Designing a nanobody against a Ureaplasma acyl carrier protein homolog

The target is an acyl carrier protein homolog from Ureaplasma parvum serovar 3, and the binder is a nanobody (VHH).

Target sequence: MSINIKDLIMKIAKENKIALNMDNLNIELKSLGIDSLSAMNLIMKIEDQIGVQLPDEKLLKIKNLRDLINAFEDVLK

Starting nanobody: QLQLVESGGGLVQAGGSLRLSCTASGSTYVMGWFRQGPGKEREFVAVISSSGGRTYYVDSVKGRFTISRDNAKNTLYLQMNSLKSEDTAVYYCAALPDKYSPTSYWGKGTRVTVSS

Here is the predicted structure of the unmutated complex.
């Protein structure tokens, strides 16, 4: 698999008009104006692209961009 | 503006069941249920994809609650079984109007009270 998780996340966020800041991965998604439903939508679209589904407990712990990247990197191991 | 109207809330004894409905005024994409208990922040309960093929639940409701949707009727459902007192909350329906919208729309909520 040659797809970079960061690049995929940025592509999907842009398609959904969600502004993400790759310069600071620790900023909470809520602080960026991304409500819980929009965050779930973003996660589900990423899952569709890479063909995996996160365990619910991992999904619910995602608070920032670092969490999001780590969750998907973990399931691709 | 997309409008969402919840119904089906009420008073029920612990161990009982309720089915919530949420009717949307137009087409919707991702939909979900959230709840706010007394003195608590609003929390995620369940989400369902636009096709209905993907669902997620908060751990505390897994195996007890089922989210579903009927896209022909623009209606979202939450079947709540084995209710517990901690399920007492105002339940809110939320939806994205299309796959490109960054803004969720919210209903006014329906109250569920679970008595012991």
């Amino acid at each position: 698999m040659s797809i970079n998780i960061k690049d995929l996340i940025m592509k999907i966020a842009k398609e959904n008009k969600i502004a993400l800041n790759m310069d600071n991965l620790n900023i909470e998604l809520k602080s960026l104006g991304i409500d819980s439903l929009s965050a779930m939508n973003l996660i589900m679209k990423i899952e569709d692209q890479i063909g995996v589904q996160l365990p619910d407990e991992k999904l619910l712990k995602i608070k920032n961009l670092r969490d999001l990247i780590n969750a998907f990197e973990d399931v691709l191991k | 503006q997309l409008q969402l109207v919840e119904s089906g809330g009420g008073l029920v004894q612990a161990g009982g069941s309720l089915r919530l409905s949420c009717t949307a005024s137009g087409s919707t994409y991702v939909m979900g249920w959230f709840r706010q208990g007394p003195g608590k922040e609003r929390e995620f309960v369940a989400v369902i994809s636009s096709s209905g093929g993907r669902t997620y639940y908060v751990d505390s409701v897994k195996g007890r609650f089922t989210i579903s949707r009927d896209n022909a009727k623009n209606t979202l459902y939450l079947q709540m079984n084995s209710l517990k007192s901690e399920d007492t909350a105002v339940y809110y329906c939320a939806a994205l109007p299309d796959k490109y919208s960054p803004t969720s729309y919210w209903g006014k909520g329906t109250r569920v009270t679970v008595s012991s």

Residues are numbered sequentially along each chain, not by an antibody scheme. The site on the target is mostly helical. It combines hydrophobic side chains (L37, M40, M44, L59, L60) with polar ones (S36, S38, N41, Q53), acids (D35, E47, D48, D56, E57) and the lysines K17 and K45. All structures and binding effects here are computed, and none is measured.

1. Q: What does L96Y do to the starting nanobody? A: Predicted affinity is about the same, so the mutation is not kept. Tyrosine preserves leucine's contacts with target L37 and N41 and adds a hydrogen bond to target S38. Binder R54, however, loses its salt bridge to target D48, which may offset the gain.

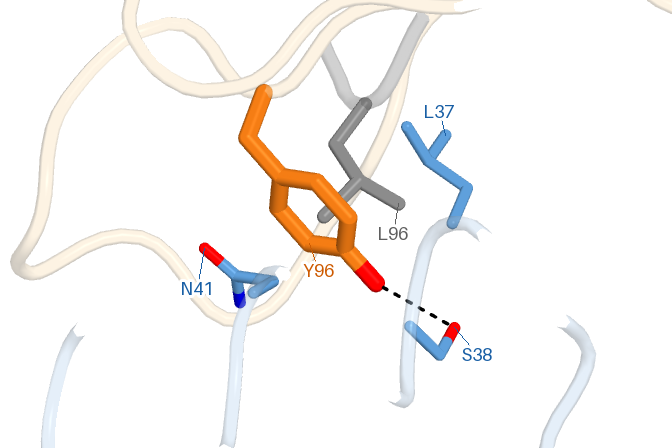
L96Y beside target L37, S38 and N41, with the old side chain gray, the new one orange and the target's residues blue. Here and below, any dashes link polar atoms that lie close in one sampled model; the description keeps to bonds found in a majority of the models.

2. Q: How does S104T fare? A: It comes out level in the prediction, and serine stays. Both side chains carry a hydroxyl, and both residues hydrogen-bond to target D35 and rest against target L37. The extra methyl group seems to add little.

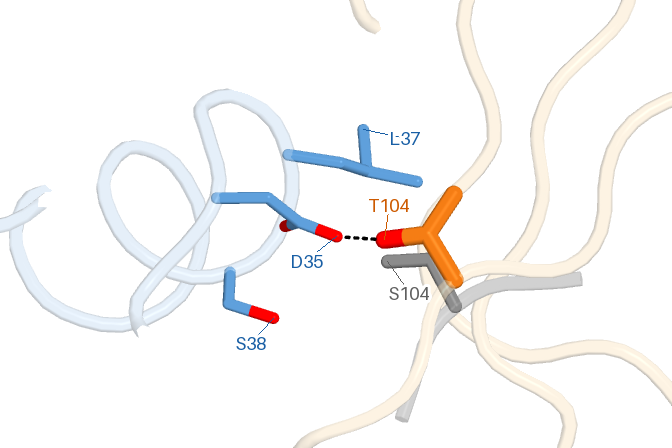
S104T with target D35, L37 and S38.

3. Q: What happens with Y56H? A: Predicted affinity rises sharply, making this the best design so far. Histidine retains tyrosine's hydrogen bond to target E47 and its contacts with target M44, Q53 and L59, and now also hydrogen-bonds to target D56. A compact ring with two nitrogens probably suits the space between these acids. Nearby, binder R54 gains a hydrogen bond to the backbone of target V52.

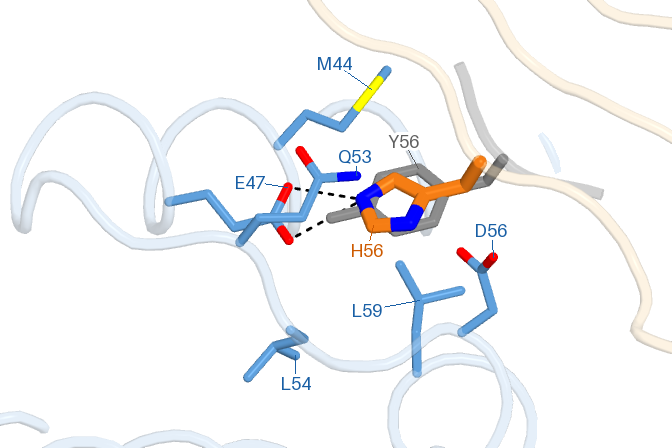
Y56H with target M44, E47, Q53, D56 and L59.

4. Q: What is the effect of V30Y? A: It is predicted to weaken binding greatly and is dropped. Valine sits against target L37, N41 and M44, whereas tyrosine loses L37. Binder V47 also parts from target M40, suggesting that the ring is too bulky for this patch.

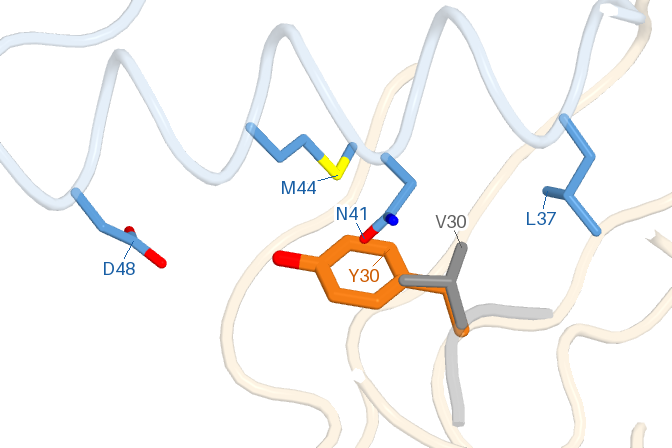
V30Y with target L37, N41, M44 and D48.

5. Q: How does S104R compare? A: The variant comes out far behind in the prediction, so serine remains. Arginine replaces the hydrogen bond to target D35 with a salt bridge and hydrogen-bonds to target S38. But the nanobody shifts, separating its F34 from target S36 and its F44 from target M40. Accommodating the long side chain apparently costs more than the charge pair returns.

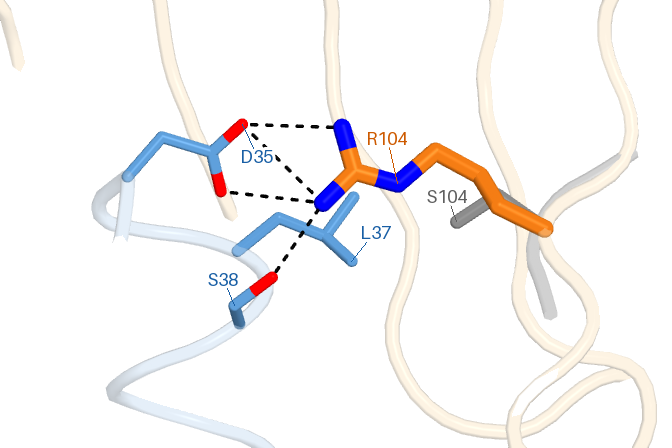
S104R with target D35, L37 and S38, the old binder laid onto the new pose.

6. Q: What follows from R54H? A: Predicted affinity falls, and arginine stays. Arginine forms salt bridges with target E47 and D48 and hydrogen bonds with target Q53 and the V52 backbone. Histidine hydrogen-bonds to the acids but loses the salt bridges and the bonds to that loop, probably because it is shorter and mostly uncharged.

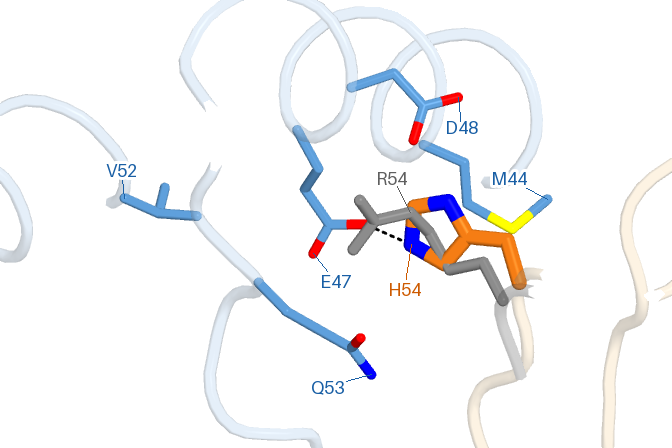
R54H with target E47, D48, V52 and Q53.

7. Q: What does T103S do? A: The prediction hardly moves, and the mutation is left out. Threonine only grazes target S38, and serine is similarly peripheral to target D35 and S38, so little seems to be at stake.

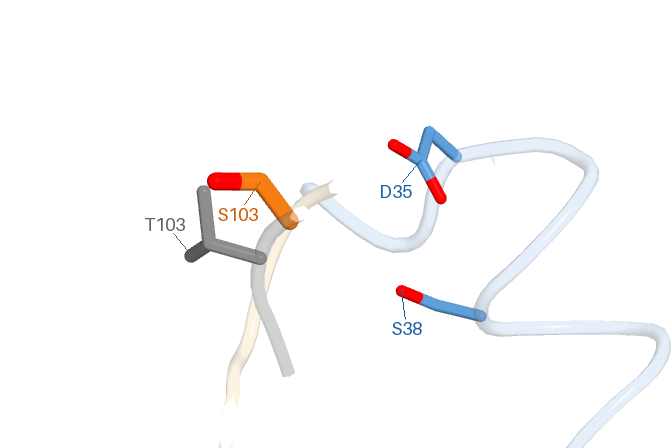
T103S with target D35 and S38.

8. Q: How does H56Y/P102S fare? A: The pair is predicted to destabilize the complex substantially and is discarded. Tyrosine gives up the hydrogen bond to target D56, and binder R54 loses its bonds to target V52 and Q53. Binder S102 keeps proline's backbone hydrogen bond to target S38. Undoing variant 3 is therefore the likelier cause, though P102S is not tested alone.

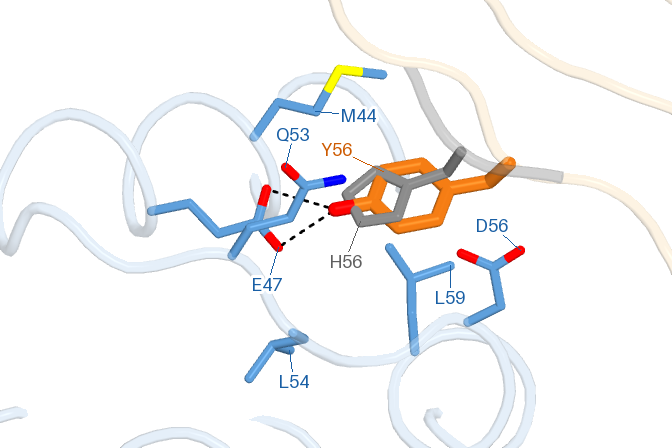
H56Y with target E47, Q53 and D56.

9. Q: What happens with V47M/Y100E? A: Predicted affinity falls steeply, and neither mutation is kept. Methionine meets target M40 and M44 as valine does, while binder position 100 still only brushes target E15, N16 and K17. Binder R54 loses its packing against target M44 and E47. Crowding by methionine or repulsion between the new glutamate and target E15 could be responsible, but the variant cannot separate them.

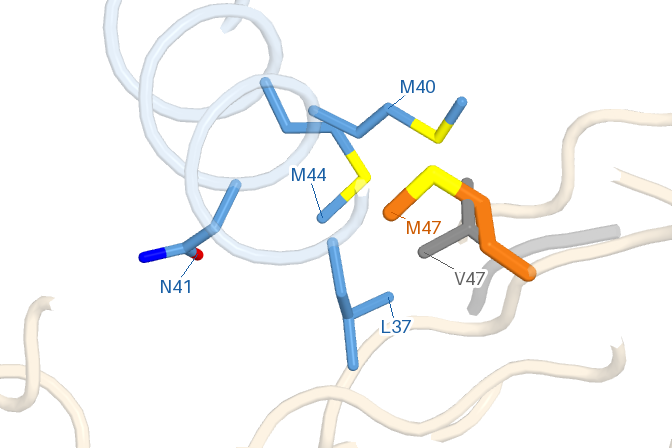
V47M with target L37, M40, N41 and M44.

10. Q: What is the effect of H56Y/K99E? A: This variant trails far behind in the prediction and is set aside. Glutamate adds a salt bridge to target K45, where lysine makes only a backbone hydrogen bond. Meanwhile tyrosine again loses the bond to target D56, and binder R54 its bonds to target V52 and Q53. Those losses may mask any benefit from the charge pair.

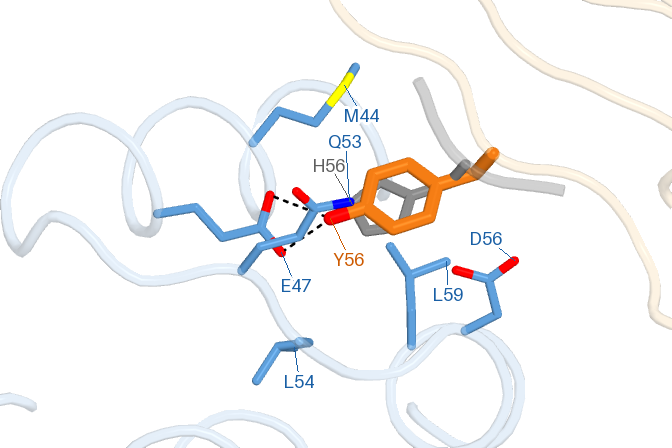
H56Y with target M44, E47, Q53 and D56.

11. Q: How does K99Y compare? A: It is predicted to strengthen binding and joins H56 in the best design so far. Tyrosine keeps the backbone hydrogen bond to target K45, lies against that residue and hydrogen-bonds to target E15. An aromatic ring is plausibly a better neighbor for the target's lysine than another positive charge.

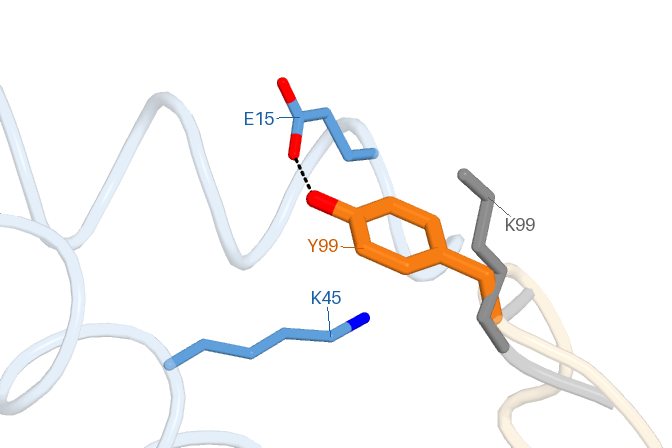
K99Y with target E15 and K45.

12. Q: What follows from Y29E/P102L? A: Predicted affinity is essentially unchanged, and the pair is not carried forward. Binder Y29 leans on target K45, but glutamate finds no lasting partner here. Leucine trades proline's contact with target K17 for one with target I18 and keeps the backbone bond to target S38.

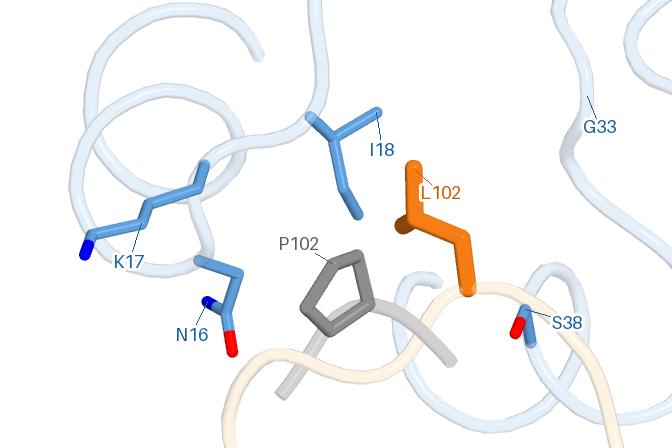
P102L with target K17, I18 and S38.

13. Q: What does A95F do? A: It is predicted to destabilize the complex severely, so alanine stays. Either residue makes only glancing contact with target L37, and the contacts do not explain the result. The large ring may fit poorly within the nanobody itself.

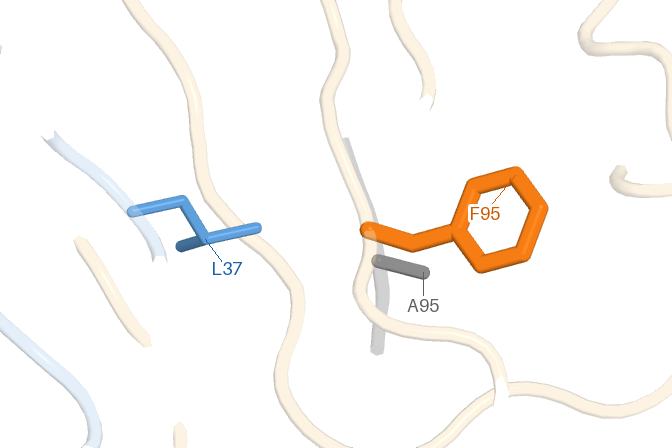
A95F with target L37.

14. Q: How does H56Y/Y100D fare? A: Predicted affinity falls a long way, and both mutations are dropped. Aspartate forms a salt bridge with target K17, which binder Y100 only skims. Yet the hydrogen bond from binder position 56 to target D56 disappears, as does that from binder R54 to target V52. Losing histidine probably dominates.

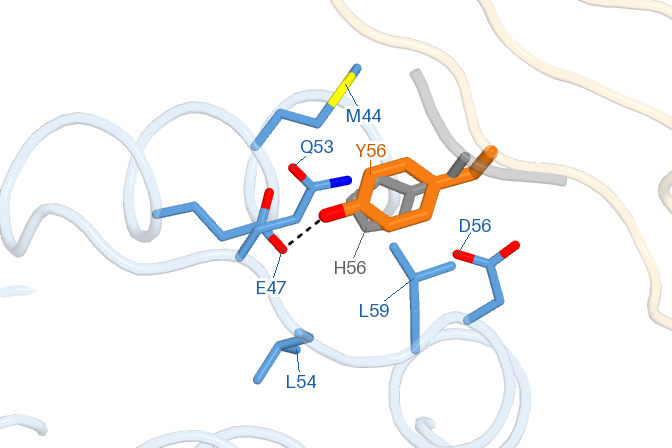
H56Y with target E47, D56 and L59.

15. Q: What happens with P102L alone? A: It roughly ties with the best design so far in the prediction, and proline stays. The contact again moves from target K17 to I18, while the backbone bond to target S38 persists. The exchange looks about even.

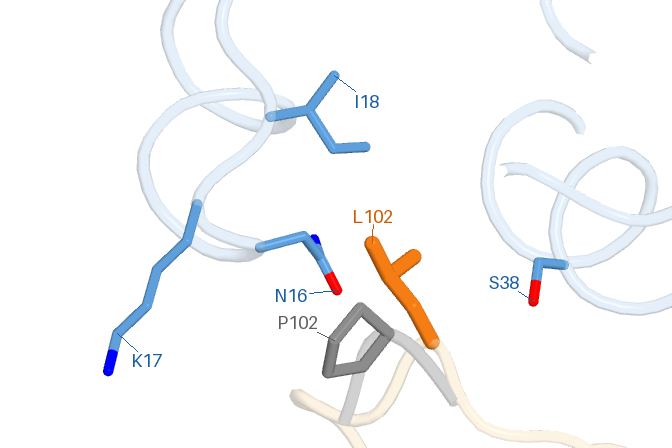
P102L with target N16, K17, I18 and S38.

16. Q: What is the effect of Y29E/S101A? A: The pair comes out ahead in the prediction and becomes the best design so far. This time glutamate forms a salt bridge with target K45. Alanine has no stable target contact, where serine lightly touches target N16, and binder Y100 now settles against target K17. Since the salt bridge is absent in variant 12, alanine may help the loops adjust, but neither mutation can take sole credit.

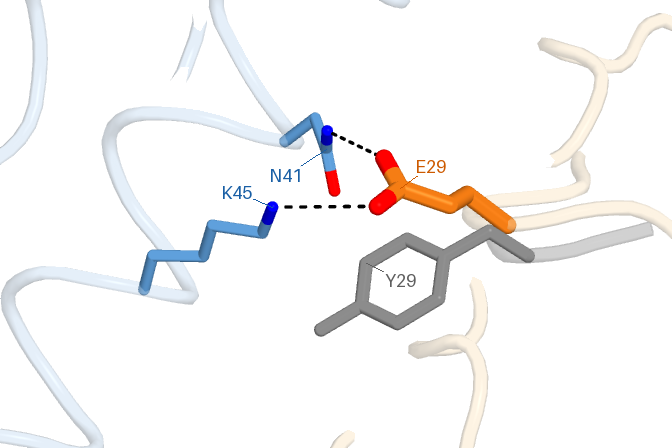
Y29E with target N41 and K45.

17. Q: How does H56Y alone compare? A: It is predicted to weaken binding greatly, and histidine stays. Tyrosine hydrogen-bonds to target E47 and the backbone of target L54, but only rests against target D56. With no accompanying mutation, the loss belongs to this position, supporting the inference that bonding to both acids matters.

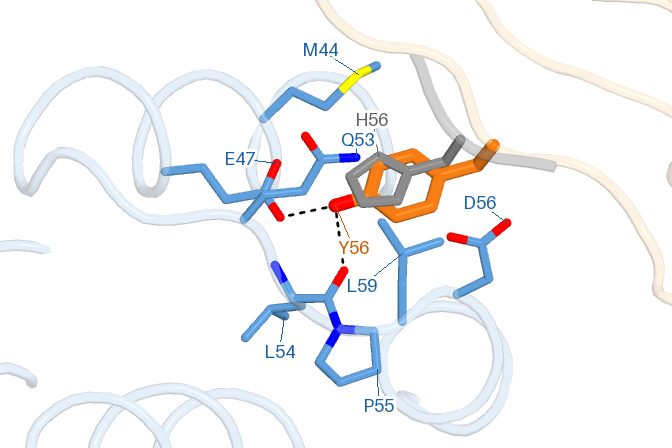
H56Y with target E47, L54 and D56.

The best design overall is variant 16, which carries Y29E/Y56H/K99Y/S101A. It comes out far ahead of the start in the prediction, and its interface is modelled with confidence.

Final nanobody: QLQLVESGGGLVQAGGSLRLSCTASGSTEVMGWFRQGPGKEREFVAVISSSGGRTHYVDSVKGRFTISRDNAKNTLYLQMNSLKSEDTAVYYCAALPDYYAPTSYWGKGTRVTVSS

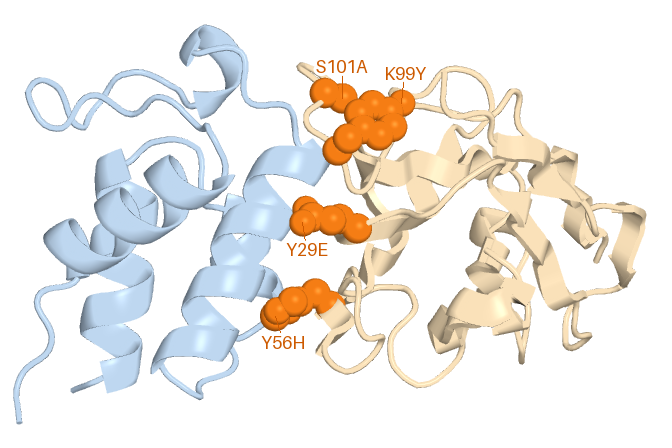
The final complex, with the target pale blue, the binder pale orange and the side chains that differ from the start as orange spheres.

What this target wants from a binder is clearest around its acids E47, D48 and D56. The predictions favor histidine at binder position 56, hydrogen-bonding to target E47 and D56, and arginine at 54, pairing with target E47 and D48. Beside them, binder V30, F44, V47 and V58 cover the hydrophobic surface formed by target L37, M40, M44 and L60. A small hydroxyl residue at binder position 104, serine or threonine, suits target D35.

Near target K45, the predictions favor tyrosine over lysine at binder position 99, although its contacts are not evident in the final model, and glutamate at 29 when paired with alanine at 101. Binder positions 96, 102 and 103 tolerate the single mutations tried without predicted gain.

The predictions disfavor tyrosine at binder position 56, histidine at 54, the V47M/Y100E pair, and the bulky replacements tried at 30, 95 and 104. A new salt bridge does not appear to be worth a shifted pose or the loss of binder H56.